Scientist: This site on Methyltransferase 1 mixes exposed hydrophobic side chains with charged ones. How does a nanobody cover the first kind while giving polar partners to the second?

Target: MALVEKIQLTDDFSVYANPAAKLEVEFIHKEIFIDKCYDVAPFPDDSFIVDAGGNIGMFTLYMKRKYPQSTILAFEPAPATFSTFQRNMELHNVSGVQAHQCGLGREDASLALTFYPQMPGNSTLYAEDKTNQMKSVDQNHPIAKLMQETHEVQVDVKRLSDFLGEVPNLKRVNLLKVDVEGAEMDVLRGLDDEHWDLIDNVVVELCDSKGDFATAKTLLESKGFAVAVERPDWAPPDLKMYMLIAKRN

Starting nanobody: QVQLVESGGGMVQPGGSLRLSCAASGFTFKDYEMSWVRRAPGKGPEWVSDISRFGDVIWYADSVKGRFTISRDNAKNTLYLQMNSLKPEDTALYYCARVNQPLVHGISHWGQGTQVTVSS

The two are predicted to dock like this:
Amino acid sequence: MALVEKIQLTDDFSVYANPAAKLEVEFIHKEIFIDKCYDVAPFPDDSFIVDAGGNIGMFTLYMKRKYPQSTILAFEPAPATFSTFQRNMELHNVSGVQAHQCGLGREDASLALTFYPQMPGNSTLYAEDKTNQMKSVDQNHPIAKLMQETHEVQVDVKRLSDFLGEVPNLKRVNLLKVDVEGAEMDVLRGLDDEHWDLIDNVVVELCDSKGDFATAKTLLESKGFAVAVERPDWAPPDLKMYMLIAKRN
Amino acid sequence: QVQLVESGGGMVQPGGSLRLSCAASGFTFKDYEMSWVRRAPGKGPEWVSDISRFGDVIWYADSVKGRFTISRDNAKNTLYLQMNSLKPEDTALYYCARVNQPLVHGISHWGQGTQVTVSS
């Protein structure tokens, strides 16, 4: 069992995390809480939000701070990461969060997840793509070694529409956040058209390894979204990282 | 506009010491990991050292470990590199860099560099 500790991120905010992953935790906190990368639109107080790739709960905690009356449906397949997510919900006494230990995909499956204990947020169903992505890192830099330890973990994968179909009187999904380290198209393809009609905003972070950027953009446009594209300013040209921000017209 | 201005380079004999400084402006310095990177004549960039936002995670390249010390003063928006026991192979243009994505060493901005020359 991985040891977790409480990490103080600001005077009034802390989270449980594996201390070996402290750099990852500090970066995720900066992206979400300081850069506010998910502040893409205002939402109602009682918004419904989907957190695909919940990690240790940083996005969910941010959204619950901003929208205390929201309902959040969260998905994190890795057992250790999911356990930490739940501890963080308890630590902050949040309610209205329904968390599931599974990945999201186009069909039900049991698949092998490559888990990176020292960088759990990089855990993926697509390890070869992740390895190629990491070739852009200076191999003499210690960060290149944080991804060397891996474990295979069997995880359940389910369709997002199956969960949305069980929500009584669901009228709207205000935000679908997709940050799943290579499974982005699988998540999007797990949605039925009737549920696409309920989704107002989609934010997808992806690395374009197999034409996924164009495919995702085309899919989102076909569902009626206007898609804005942002590239992170830190990404070298050969690392094709994109943030797609899809909003209804 | 992000600006990084290095200073403190110069010529020194082997075994000598230098202290590099980097003045940062145009962004909230305390929110970013910072890095020193060097480029020797005719070679590509070589990573030297990183320091996290709070200064509590510090890494060094094996070639400089034990000889160089990175530090930062967030109140003065300044990054430092103390270089001791300098060797001819440390001769390079030294850059201050802002790291936006530390998990892939994603550098967003660089300074102009300060020249360090170690020769007898």

Colleague: We can compare each mutant with the reference, the best design so far. All structures and outcomes here are predicted, not measured. Numbering is sequential along each chain, and residues are the nanobody's unless I assign them to the target.

Scientist: Would dropping N100Q, in CDR3, mean missing a better binder?

Colleague: Yes, it is predicted to bind better and becomes the reference. The longer amide stays against target W234, but its hydrogen bond to target D233 disappears, as does R98's salt bridge there. These contacts don't explain the gain.

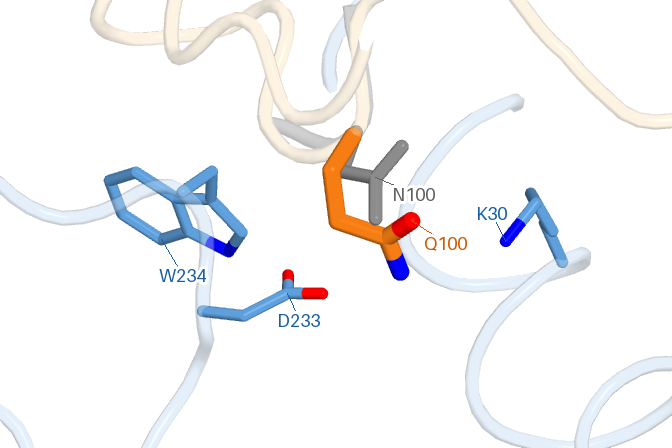
N100Q near target K30, D233 and W234, with the old side chain gray, the new orange and target residues blue. Throughout, dashed lines are the polar contacts of just the one model drawn; some don't hold up in repeat predictions, and the text doesn't count them.

Scientist: How is binding affected by Q101N with V104Y?

Colleague: The predicted gain is large, and both carry forward. Position 101 still touches target F27 and W234. Tyrosine keeps valine's contacts with target V137 and W234 and adds M134, L239 and M241. Its ring plausibly fills this hydrophobic patch better, though neither mutation appears alone.

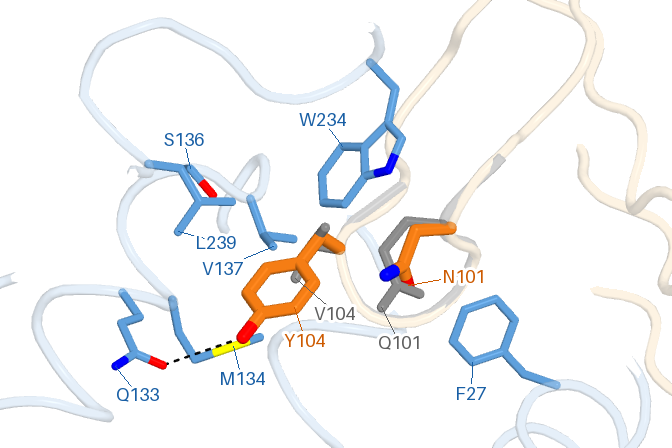
V104Y and Q101N near target F27, M134, W234 and L239.

Scientist: Is D31Y with N101Q likely to hurt?

Colleague: No, it should help, and this becomes the reference. In CDR1, Y31 reaches target T10 as well as I34, while Y32 gains a hydrogen bond to target D35. The restored Q101 keeps the same partners. Either mutation could be responsible.

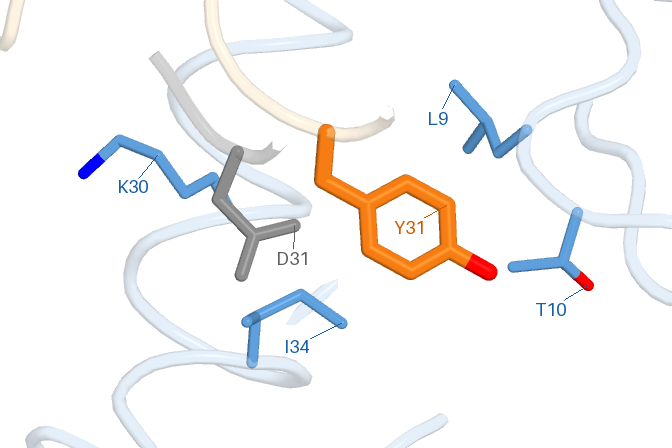
D31Y near target T10 and I34.

Scientist: I'm tempted to drop Y32K with G106D. Would I miss anything?

Colleague: No, predicted binding falls sharply. K32 loses the bond to target D35 and puts a positive charge beside target K30, suggesting repulsion. D106 presses against target W234 and P236, where shielding a carboxylate from water may also be costly.

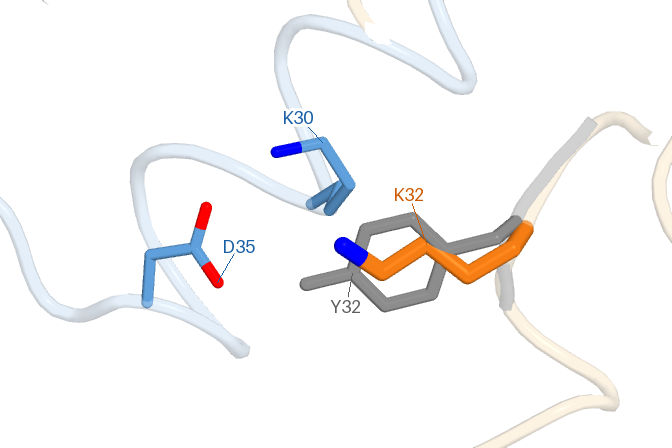
Y32K near target K30 and D35.

Scientist: What do Y31D, F54L and D56T do together?

Colleague: They improve modelled binding, giving a new reference. In CDR2, T56 gives up a salt bridge to target K22 but replaces a like-charge encounter with target E26 by a hydrogen bond. S52 and the L54 backbone also bond to that glutamate, while D31 loses target T10. Satisfying the glutamate may drive the gain, but no mutation is isolated.

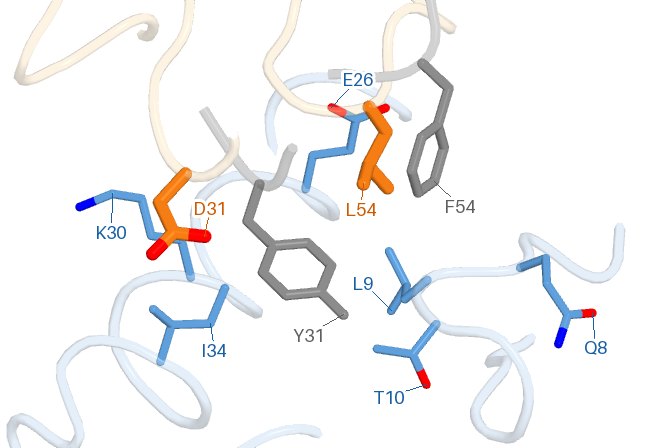
Y31D and F54L near target L9, E26 and I34.

Scientist: Would D31P with H105Y weaken the interaction?

Colleague: Yes, greatly, in the prediction. Y105 still touches target H141 but lacks histidine's hydrogen bond to it. P31 adds contact with target K30, yet proline may constrain CDR1 unfavorably.

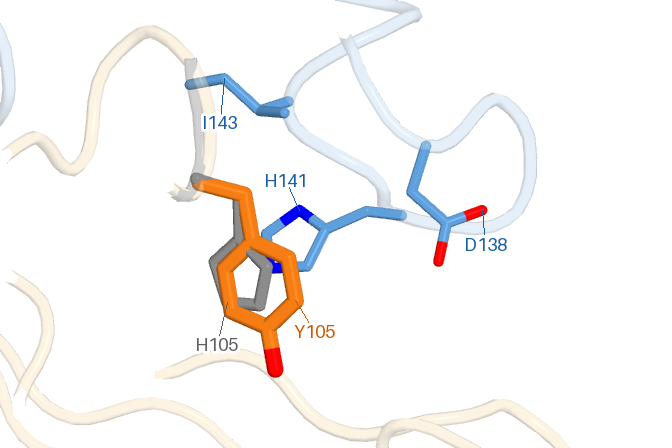
H105Y near target D138, H141 and I143.

Scientist: Can I leave out S52I with P102N and L103I?

Colleague: Yes, expected binding is far worse. In the reference, S52 bonds to target E26, P102 rests on target L23 and F27, and L103 meets target L23, E24 and M119. The mutant cannot be placed reliably, so its contacts offer no explanation.

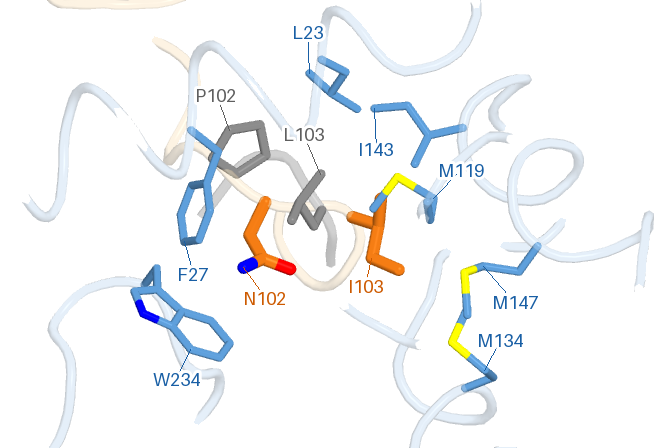
L103I and P102N near target L23, F27 and M119.

Scientist: How does binding respond to Y32W, R53T and L54N?

Colleague: Very badly, by prediction. Again the binding geometry is uncertain. Threonine may be too short for R53's hydrogen bonds to target H29 and the E26 backbone, and asparagine may suit target L9 less than leucine does.

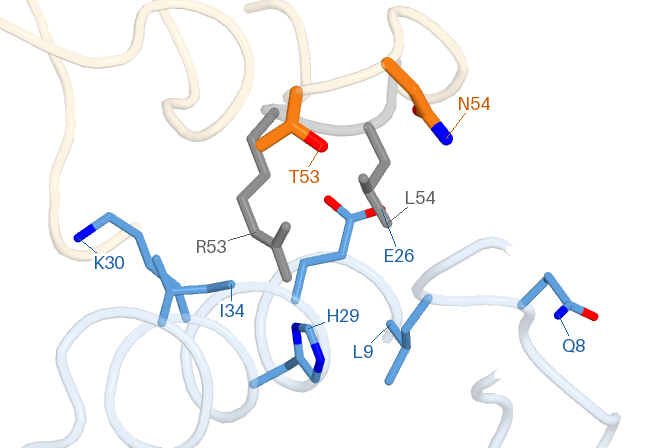
R53T and L54N near target L9, E26 and H29.

Scientist: Is Y104R with H105A likely to do harm?

Colleague: Yes, the computed loss is large. R104 bonds to the backbone of target Q133 but abandons target M134 and W234, while A105 cannot hydrogen-bond to target H141. Both losses plausibly matter.

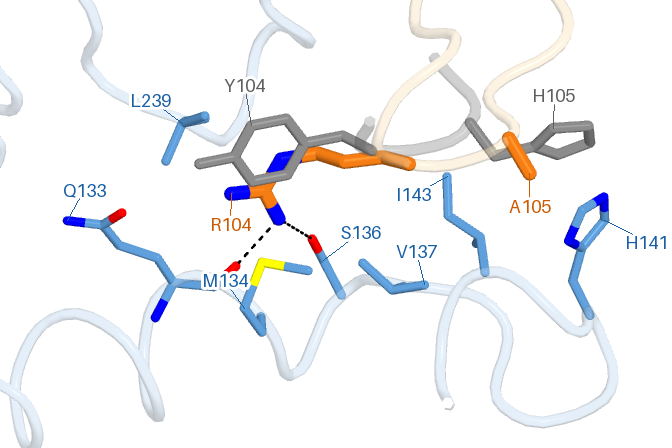
Y104R and H105A near target Q133, M134 and H141.

Scientist: Would skipping D31Y alone cost me a better binder?

Colleague: No, here it is predicted to bind far worse. Y31 gains contact with target K30 while Y32 and R53 lose theirs, suggesting it displaces its neighbors. Its earlier success came alongside N101Q and with a different CDR2, so context probably matters.

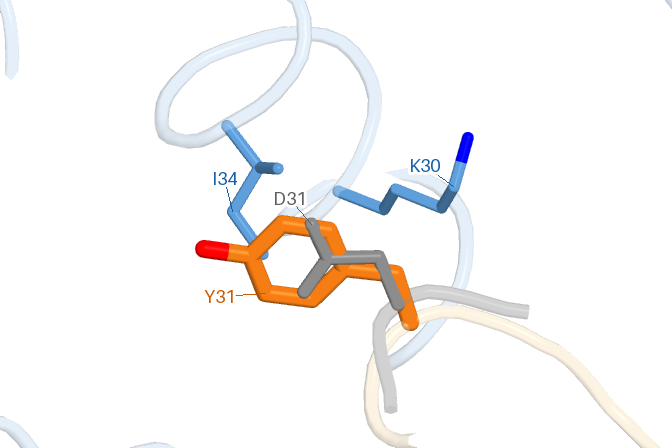
D31Y near target K30 and I34.

Scientist: What is the effect of E33W, D50H and V57W?

Colleague: Strongly negative in the model. Both tryptophans reach target L23, but H50 loses the hydrogen bond to target H141, and W59 loses target L23 and H141. The added bulk may crowd out existing packing.

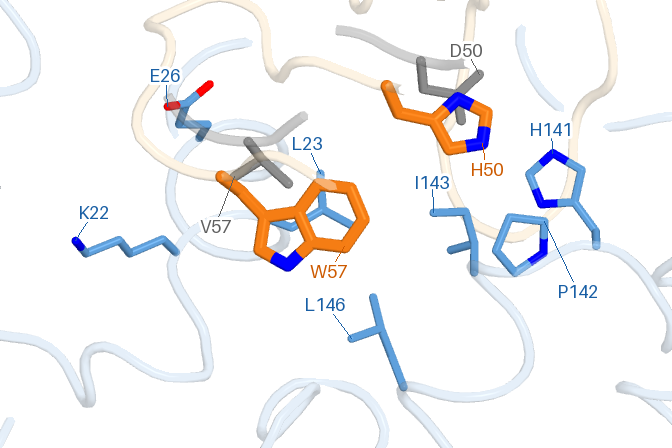
V57W and D50H near target L23, H141 and I143.

Scientist: Should I expect D31Y with Q101I to hurt?

Colleague: Yes, predicted binding drops steeply. Y31 again takes over target K30 from Y32, and I101 leaves target F27 for A235 and P236. Since D31Y alone fares badly, isoleucine's share is unclear.

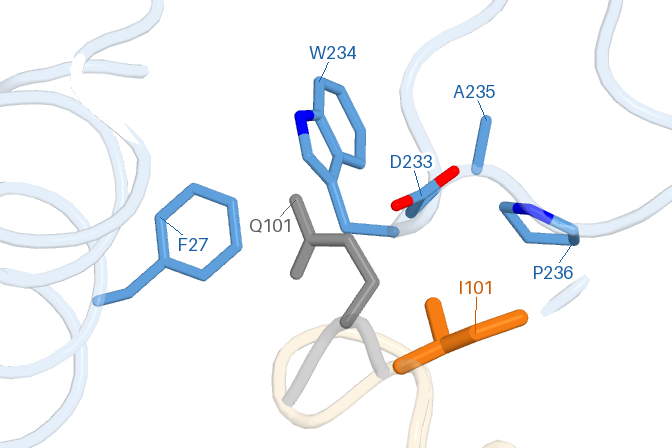
Q101I near target F27, W234 and P236.

Scientist: Would I lose anything by dropping Y32R with L103V and G106K?

Colleague: No, modelled binding is much weaker. R32 and K106 form salt bridges with target D233 and D238, respectively, but R32 leaves target K30, and the shorter V103 loses target L23 and E24. Salt bridges compete with water and may not repay lost packing.

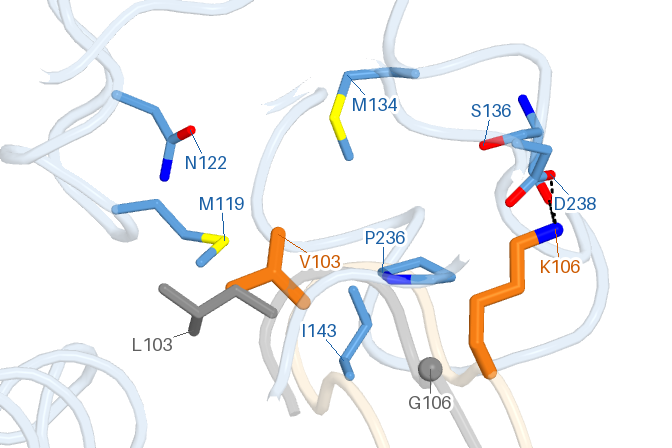
L103V and G106K near target M119, P236 and D238.

Scientist: How do Y32F, R53Y and V57I affect binding?

Colleague: They are predicted to weaken it greatly. Y53 keeps arginine's hydrogen-bond partners and I57 adds target E26, but F32 has no stable contact and L54 loses its backbone bond to that glutamate. No single cause stands out.

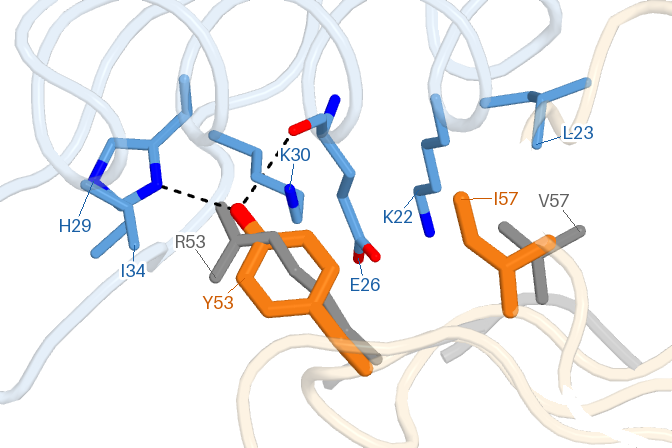
R53Y and V57I near target L23, E26 and H29.

Scientist: Is D50E with Y104A likely to be damaging?

Colleague: Yes, severely, in the model. E50 preserves the bond to target H141, whereas A104 trades all of tyrosine's contacts for target P236. As with arginine, an underfilled hydrophobic patch is a likely cause, though both mutants carry a second change.

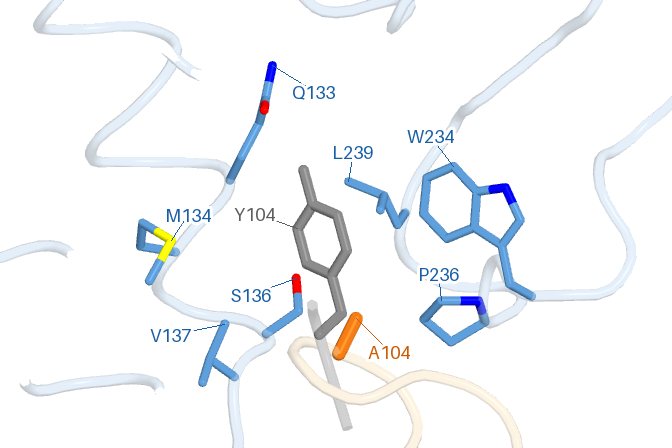
Y104A near target M134, V137, W234 and P236.

Scientist: I'm inclined to drop E33I with R53Q. Would I miss an improvement?

Colleague: No, computed binding declines sharply. Q53 keeps a backbone hydrogen bond with target E26 but loses target H29 and K30. I33 settles against target L23 as L103 shifts away from it, perhaps through competition for space.

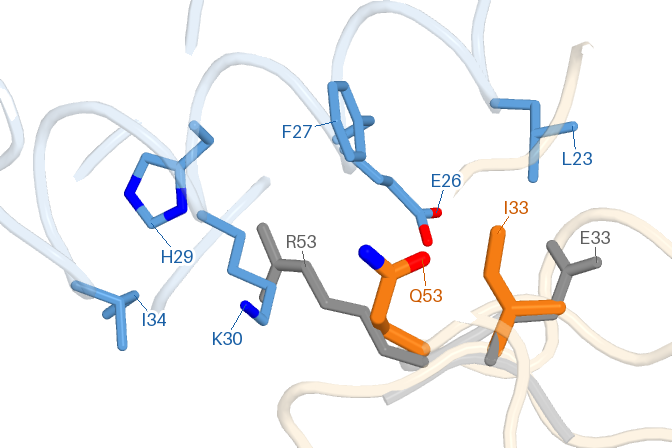
R53Q and E33I near target L23, E26, H29 and K30.

Scientist: Which design comes out best?

Colleague: The one carrying F54L, D56T, N100Q and V104Y. It has a confidently modelled interface and is predicted to bind far better than the start.

Its sequence: QVQLVESGGGMVQPGGSLRLSCAASGFTFKDYEMSWVRRAPGKGPEWVSDISRLGTVIWYADSVKGRFTISRDNAKNTLYLQMNSLKPEDTALYYCARVQQPLYHGISHWGQGTQVTVSS

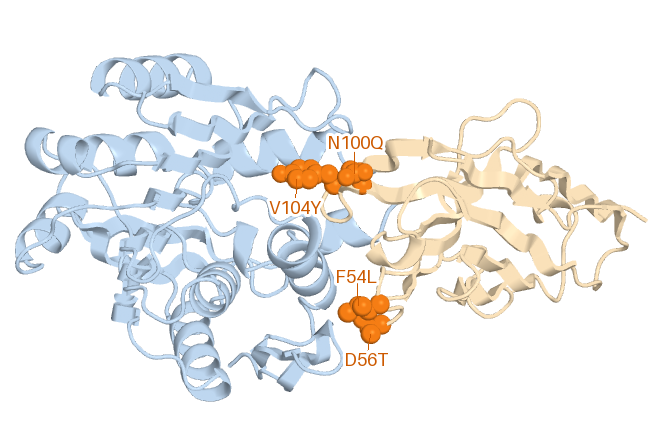
The final complex, target pale blue and nanobody pale orange, with side chains that differ from the start as orange spheres.

Scientist: So what does this target want?

Colleague: The predictions favor tyrosine at 104, covering the target's M134, V137, W234 and L239, with glutamine at 100. P102, L103 and W59 supply hydrophobic packing around target L23. Target E26 appears to prefer neutral hydrogen-bond donors, here S52, T56 and the L54 backbone. R53 reaches target H29, Y32 rests on target K30, and D50 and H105 bond to target H141.

They disfavor tyrosine at 31 in this background, positive charge at 32, extra bulk at 33 and 57, and losing the ring at 104. Most of these preferences are inferred from combined mutations, so individual contributions remain uncertain.